# Design review: a nanobody against a Protofrankia monooxygenase

The starting design is a 120-residue nanobody (VHH) that the model cannot place with confidence on its target, an antibiotic biosynthesis monooxygenase from Protofrankia. All structures and binding outcomes here are computed rather than measured.

Target sequence: MSASSTFRIVLTQQITPGREREFEETWLQVAPDAAKQPGNLGAWLVRSTDDPSTYYIFGEWANEQAYQEFQRNPEHLEHRKRLHALRTSFSAAAGTVVAHLPGVDARTYAEQAG

Starting nanobody: EVQLVESGGGLVQPGGSLRLSCTTSTSTFIEDEIGWYRQAPGKQRELVASIFDDGSADYADSMKGRFTISRDNARNTVFLEMNNLTTEDTAVYYCNAEVRLRRTGWEMYWGQGTQVTVSS

The predicted pose of the binder on its target:
Amino acid sequence: MSASSTFRIVLTQQITPGREREFEETWLQVAPDAAKQPGNLGAWLVRSTDDPSTYYIFGEWANEQAYQEFQRNPEHLEHRKRLHALRTSFSAAAGTVVAHLPGVDARTYAEQAG
Amino acid sequence: EVQLVESGGGLVQPGGSLRLSCTTSTSTFIEDEIGWYRQAPGKQRELVASIFDDGSADYADSMKGRFTISRDNARNTVFLEMNNLTTEDTAVYYCNAEVRLRRTGWEMYWGQGTQVTVSS
Repeated sequence: MSASSTFRIVLTQQITPGREREFEETWLQVAPDAAKQPGNLGAWLVRSTDDPSTYYIFGEWANEQAYQEFQRNPEHLEHRKRLHALRTSFSAAAGTVVAHLPGVDARTYAEQAG
Repeated sequence: EVQLVESGGGLVQPGGSLRLSCTTSTSTFIEDEIGWYRQAPGKQRELVASIFDDGSADYADSMKGRFTISRDNARNTVFLEMNNLTTEDTAVYYCNAEVRLRRTGWEMYWGQGTQVTVSS
């Protein structure tokens, strides 16, 4: 029995040492266009605590098809080239949500944001 | 697995021309995009040109008219023809492949690079 059909993508990348701030700034410039795509539910850019040149992007999508359409969008392809110039490696993993257990503080935070 | 081998770099005088080649290993792809990037000492790696498996190409604005990207799918080879070179084109040139092996994601591979030096 499925609790959810929403789609998640995890991108793992290594950034050229010394260029991490450039990557963060570039991502912040291009990410709002992704947030406007049909079916986008949000994203996080996360820096690894073990390796300052490793970053994760957690993307939330309504379904797999929405993510696939985003990947083929010409504006996204252009933005991806800018990001790749700062990467030494890149890979992706994907899945569908089986369950979500909200924490007590998450409910309080969401209600405050309103 | 995907491997990229660049060749064709070297020393050339200003105003000269070079053709770079990038040969990819045979692998199963849903689709791909092969590109050339370059990196001069102390500078960010930057896109030069890229080309999809259907032959459609994209160029950085500063490269238009001087550089031409093309591909020979039968030989798994992508070419970058560089004309009217100046000392500002001196850099290591890297081949990059973006390949879709699965419906949900892309993987990226870099070659080891080939040096282009424009000097009188």

Numbering is sequential along each chain and follows no antibody scheme. Every mutation is made in the nanobody, on the best design so far, called the template.

## 1. Position 52

Phe52→Thr scores about level with the starting design, which stays the template. A small hydroxyl-bearing side chain replaces a CDR2 ring, but neither version docks reliably enough to compare contacts.

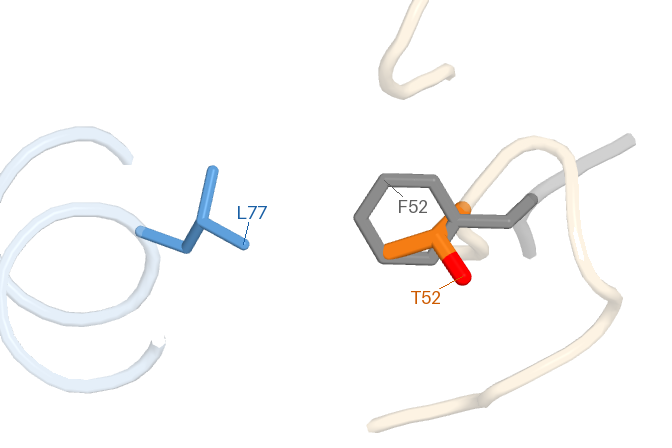
Phe52→Thr near target Leu77, with the old side chain gray, the new one orange and the target blue. Here and below, any dashes link polar atoms that lie close in one sampled model; a bond that most other predictions lack is treated as absent in the text.

## 2. Position 107

Glu107→Phe is predicted to bind worse. CDR3 exchanges an acid for an aromatic ring, and with the pose uncertain before and after, contacts offer no explanation.

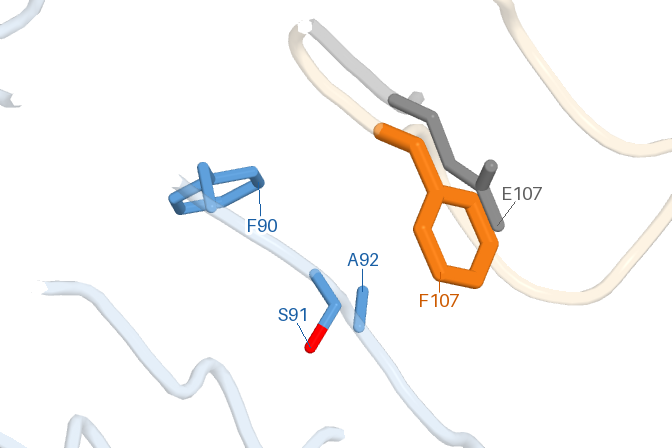
Glu107→Phe beside target Phe90, Ser91 and Ala92.

## 3. Position 58

Asp58→Met is expected to be a stronger binder and becomes the template. The nanobody now has a defined pose, with Met58 in CDR2 lying against Glu78 on a target helix. Removing a negative charge beside that acid may relieve repulsion, while methionine supplies a flexible packing surface.

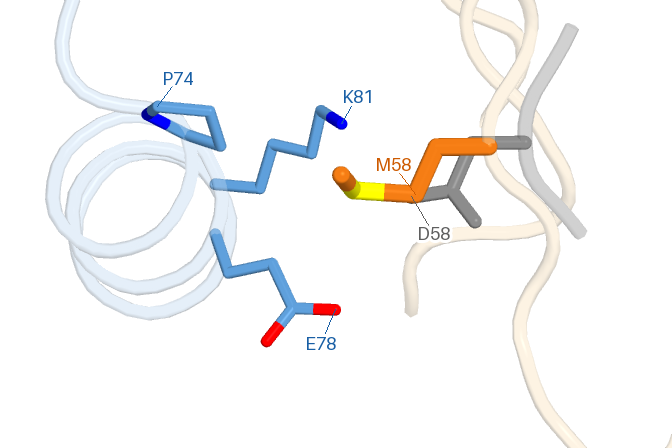
Asp58→Met with target Pro74, Glu78 and Lys81.

## 4. Positions 98, 100 and 105

Glu98→Gln + Arg100→Gln + Gly105→Asp scores far below the template. Beforehand, Glu98 forms a salt bridge with target Arg80 and a hydrogen bond to target His84, Arg100 sits near the like charge of target Arg72, and Gly105 grazes target Ala92. The mutant has no settled pose, so any relief of repulsion seems outweighed, though no single CDR3 mutation can be blamed.

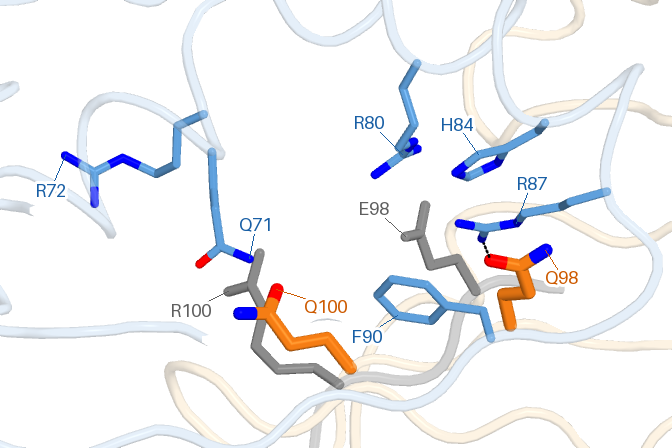
Glu98→Gln + Arg100→Gln near target Arg72, Arg80 and His84.

## 5. Position 104

With Thr104→Ile, the nanobody is far less likely to bind, by the model. This CDR3 threonine nestles against target Phe7, Glu64 and Tyr67, whereas the mutant cannot be placed reliably. The partly polar site may not accommodate a larger side chain lacking the hydroxyl.

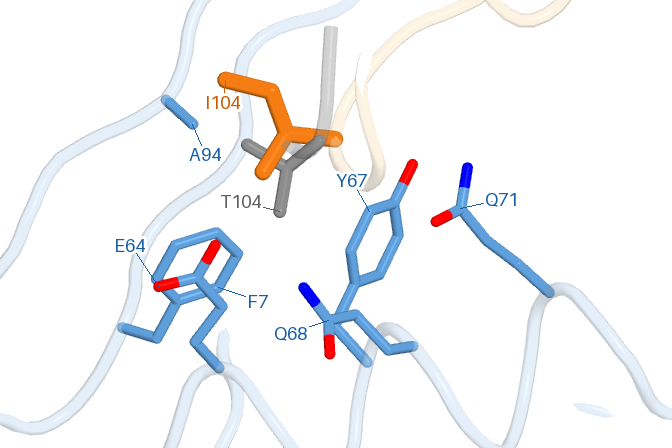
Thr104→Ile among target Phe7, Glu64 and Tyr67.

## 6. Position 103

Arg103→Asn is expected to be a weaker binder. Arg103 in CDR3 forms a salt bridge with target Glu64. Short, neutral asparagine cannot reproduce it, which may be why the pose becomes uncertain.

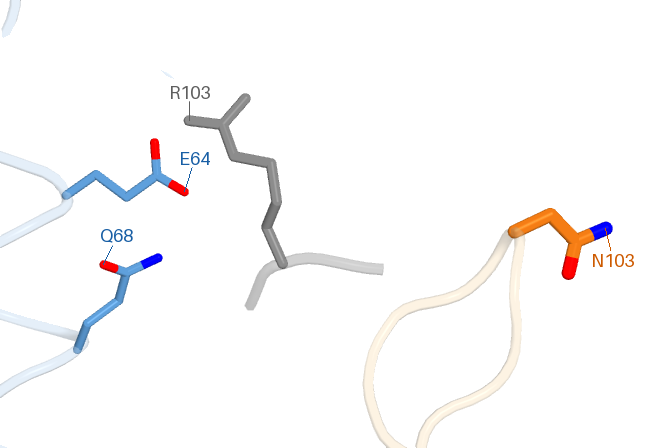
Arg103→Asn laid onto the template's pose, near target Glu64 and Gln68.

## 7. Position 106

Trp106→Tyr is predicted to bind better and is carried forward. Both residues tie CDR3 to a target strand through a backbone-to-backbone hydrogen bond with Ala92, but tyrosine also packs against target Phe90 and Ala92. The smaller ring appears to fit more closely, although framework Gln44 loses its contact with target Arg19.

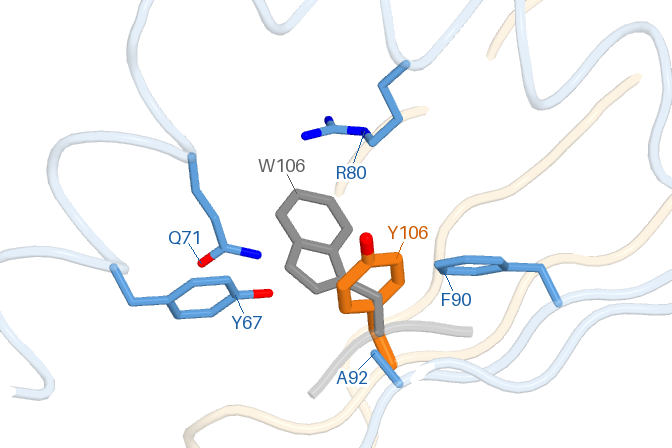
Trp106→Tyr with target Tyr67, Phe90 and Ala92.

## 8. Positions 56 and 98

Ser56→Tyr + Glu98→Tyr scores far below the template. Ser56 in CDR2 has no consistent partner, while Glu98 pairs with target Arg80 and Lys81 and hydrogen-bonds to target His84. The mutant lacks a dependable pose. Lost charge or added bulk could be responsible on this template, but the effects are not separated.

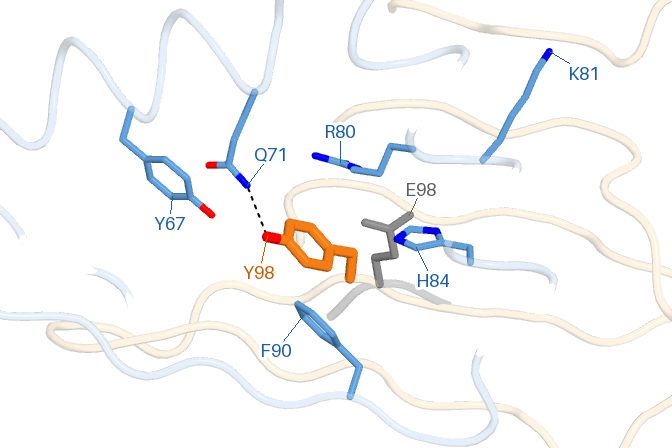
Glu98→Tyr near target Arg80, Lys81 and His84.

## 9. Positions 106 and 108

Tyr106→Val + Met108→Gln is predicted to bind much worse. In the template, Tyr106 covers target Phe90 and Ala92, and Met108 fits against target His84, Arg87, Ser89 and Phe90. Both also hydrogen-bond to the strand's backbone. Shrinking one and making the other polar plausibly weakens the packing that supports those bonds, and no clear pose remains.

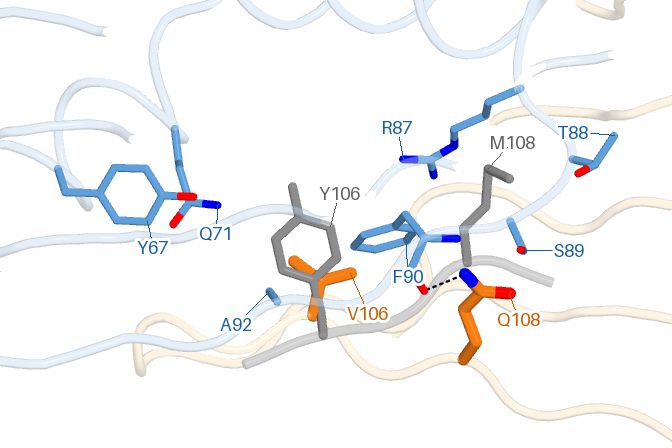
Tyr106→Val + Met108→Gln along target Arg87, Phe90 and Ala92.

## 10. Positions 33, 50 and 103

The model rates Glu33→Tyr + Ser50→Trp + Arg103→Lys far less likely to bind. Glu33 in CDR1 forms salt bridges with target Arg80 and Lys81, Ser50 in CDR2 brushes that lysine, and Arg103 pairs with target Glu64. The mutant's placement is unresolved. Charge loss, crowding by the new rings and the shorter lysine are all possible causes.

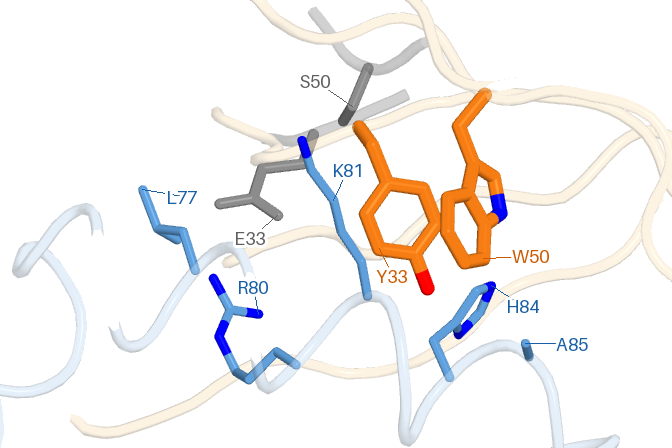
Glu33→Tyr + Ser50→Trp facing target Leu77, Arg80 and Lys81.

## 11. Position 33

Glu33→Asp scores below the template. The shorter acid keeps the salt bridge to target Arg80 but loses target Lys81, and the pose shifts. Nanobody Tyr37 moves from target Ala85 to Thr88, while Leu47 and Phe52 leave target Lys81 and Leu77, respectively. New contacts, Gln44 with target Pro17 and Ser50 with target His84, apparently do not compensate.

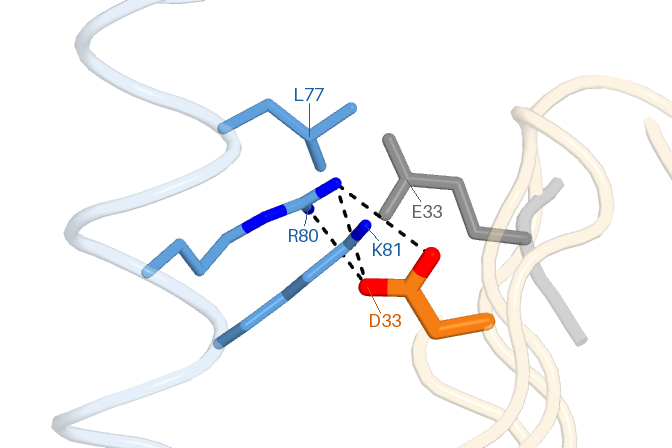
Glu33→Asp beside target Leu77, Arg80 and Lys81.

## 12. Positions 50 and 107

Ser50→Leu + Glu107→Trp is expected to be a much weaker binder. Ser50 lies at the edge of target Lys81, and Glu107 rests on target Ser91. With larger, hydrophobic replacements, the nanobody no longer docks convincingly. Either site may resist bulk, as the earlier phenylalanine at 107 and tryptophan at 50 would also suggest.

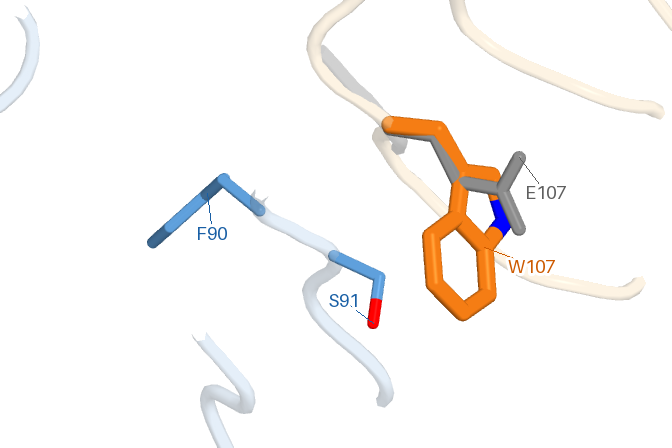
Glu107→Trp laid onto the template's pose, beside target Phe90 and Ser91.

## 13. Position 103

On its own, Arg103→Lys is predicted to bind worse. The salt bridge with target Glu64 gives way to glancing contact with target Glu64 and Gln68. Together with the asparagine mutant, this suggests that arginine's reach and broad guanidinium group matter beyond its charge.

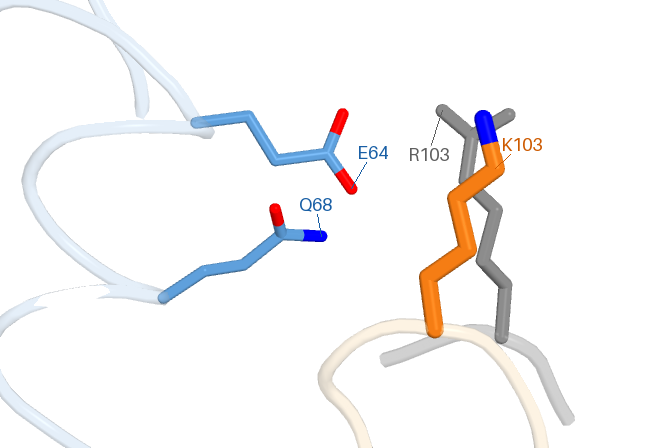
Arg103→Lys near target Glu64 and Gln68.

## 14. Position 108

Met108→Glu scores far below the template. Methionine's packing against target His84, Arg87, Ser89 and Phe90 is replaced by an uncertain pose. Partly burying a carboxylate here is probably costly, even with an arginine nearby.

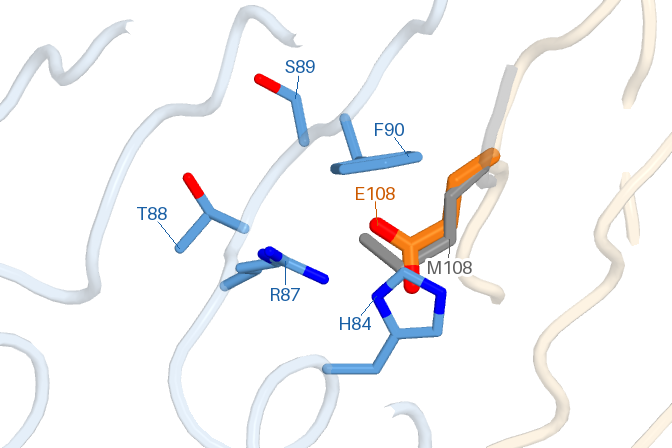
Met108→Glu laid onto the template's pose, among target His84, Arg87 and Phe90.

## 15. Positions 52 and 58

Phe52→Arg + Met58→Ile is predicted to bind about as well as the template and is not adopted. Arg52 retains phenylalanine's packing against target Leu77 but approaches the like charge of target Arg80. Ile58 only skims target Leu77, where methionine lies against both Leu77 and Glu78, and nanobody Glu107 leaves target Ser91. These apparent losses do not explain the level outcome.

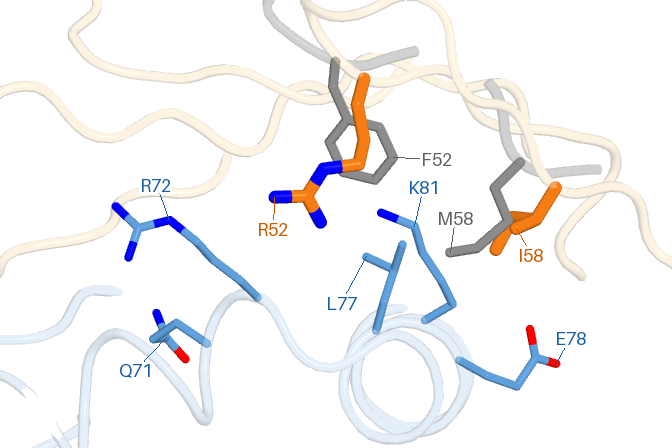
Phe52→Arg + Met58→Ile with target Leu77, Glu78 and Lys81.

## 16. Positions 33, 52 and 56

Glu33→Asp + Phe52→Thr + Ser56→Tyr scores above the template and replaces it. Unlike serine, Tyr56 reaches target Pro74 and Leu77, while the smaller Thr52 nearly withdraws from that leucine. Asp33 pairs with target Arg80 alone, and framework Tyr37 gains a hydrogen bond to the backbone of target Lys81. The new ring may take over the packing role of Phe52. Since Asp33 alone is unfavorable, its neighbors seem to matter.

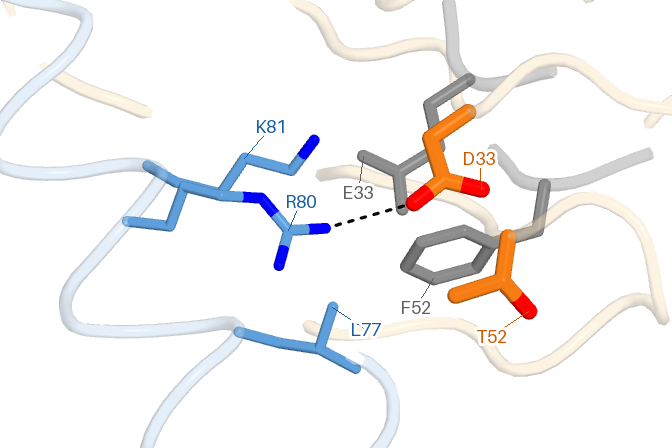
Glu33→Asp + Phe52→Thr near target Leu77, Arg80 and Lys81.

## 17. Positions 29 and 105

Phe29→Tyr + Gly105→Arg is more likely to bind, by the model, and both mutations are kept. Neither ring at CDR1 position 29 holds a target contact. Arg105 lies against target Ala93, where glycine only grazes neighboring Ala92. Meanwhile, Glu98 loses its salt bridge to target Lys81 and its packing with target His84, and Tyr106 leaves target Phe90. The added strand contact may explain the gain, but neither mutation is tested alone.

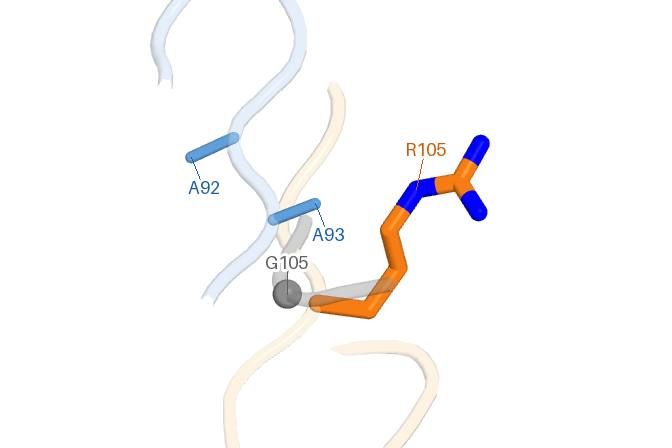
Gly105→Arg beside target Ala92 and Ala93.

## 18. Position 33

Asp33→Gly is predicted to bind far worse. In this template, Asp33 forms salt bridges with target Arg80 and Lys81, whereas glycine scarcely reaches the lysine. Glu98 also loses packing with target Arg80, as do Arg103 and Thr104 with target Glu64. Nanobody Asp32 picks up target Arg80 and the framework gains contacts with target His84 and Arg19, but these seem a poor substitute for an acid at 33.

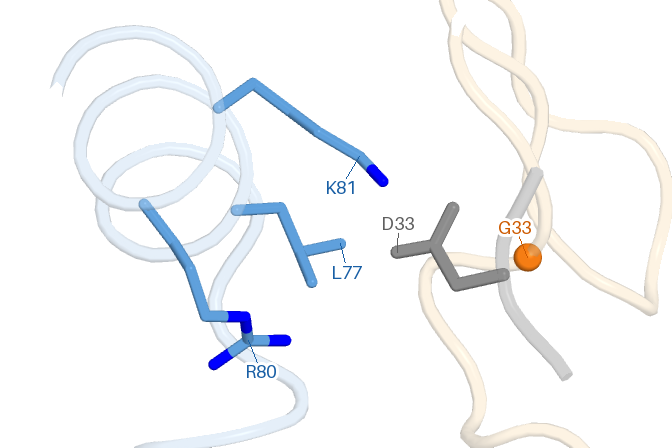
Asp33→Gly facing target Leu77, Arg80 and Lys81.

## 19. Positions 50 and 98

Ser50→Gly + Glu98→Tyr is expected to be a stronger binder and is adopted. Tyr98 gives up the salt bridge to target Arg80 and the hydrogen bond to target His84. It instead packs among target Gln71, Arg80, His84 and Phe90 and hydrogen-bonds to that glutamine. Gly50 trades serine's packing against target Lys81 for a light touch on target Leu77, while Asp33 gains contacts with both.

Tyr98 also appears in the much lower-scoring mutant 8, so its value seems to depend on context. Glycine may make room for the target helix, though the other intervening mutations could matter too.

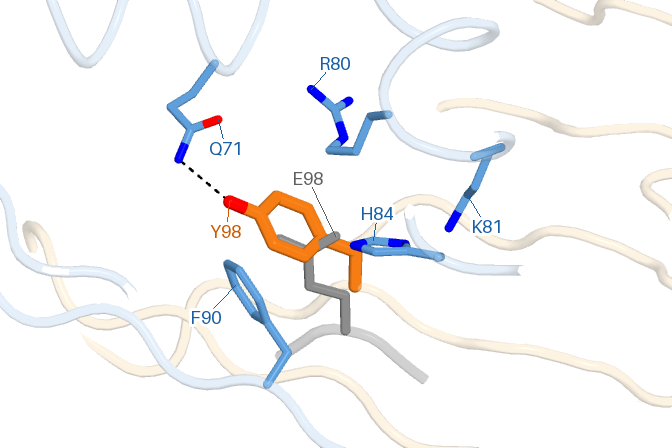
Glu98→Tyr among target Gln71, Arg80, His84 and Phe90.

## The resulting design

Mutant 19 is the best design overall and is predicted to bind far better than the start. It carries Phe29→Tyr + Glu33→Asp + Ser50→Gly + Phe52→Thr + Ser56→Tyr + Asp58→Met + Glu98→Tyr + Gly105→Arg + Trp106→Tyr, and its interface is modelled with confidence.

Final nanobody: EVQLVESGGGLVQPGGSLRLSCTTSTSTYIEDDIGWYRQAPGKQRELVAGITDDGYAMYADSMKGRFTISRDNARNTVFLEMNNLTTEDTAVYYCNAYVRLRRTRYEMYWGQGTQVTVSS

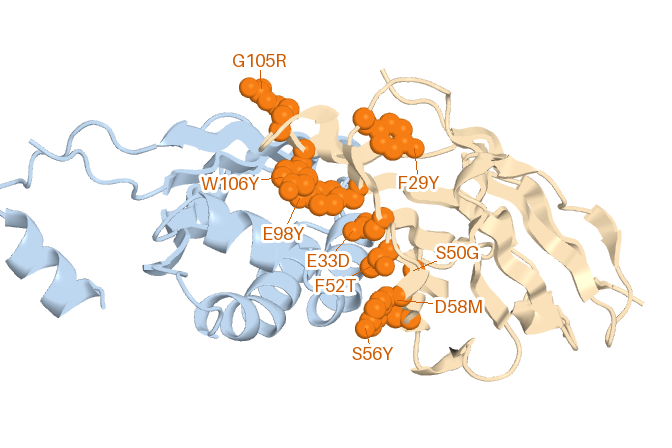
The final complex, with the target pale blue, the nanobody pale orange and side chains that differ from the start as orange spheres.

## What this target wants

Along the target helix bearing Leu77, Arg80 and Lys81, the predictions favor an acid at nanobody position 33 to meet the positive charges. Uncharged Thr52, Tyr56 and Met58 cover the adjoining target patch of Pro74, Leu77 and Glu78, with some latitude at 52 and 58. Tyrosine at 98, favored alongside glycine at 50, spans the target's helical surface and its strand.

Along that strand, the predictions favor Tyr106, with its backbone bond to target Ala92, and nonpolar Met108 against target Phe90. Nearby, Arg103 pairs with target Glu64 and small, polar Thr104 meets target Phe7. Framework residues Tyr37, Gln44, Leu47 and Trp110 complete the modelled interface but are untested by mutation.

The predictions argue against removing the acid at 33, placing one at 58 or 108, shortening Arg103 or putting isoleucine at 104. Large hydrophobic residues also look unfavorable at 107 and at 50, although the evidence for 50 comes only from combined mutants. Asp33 and Tyr98 each appear in both lower- and higher-scoring mutants, so they are best carried together with the neighbors that accompany them in the final design.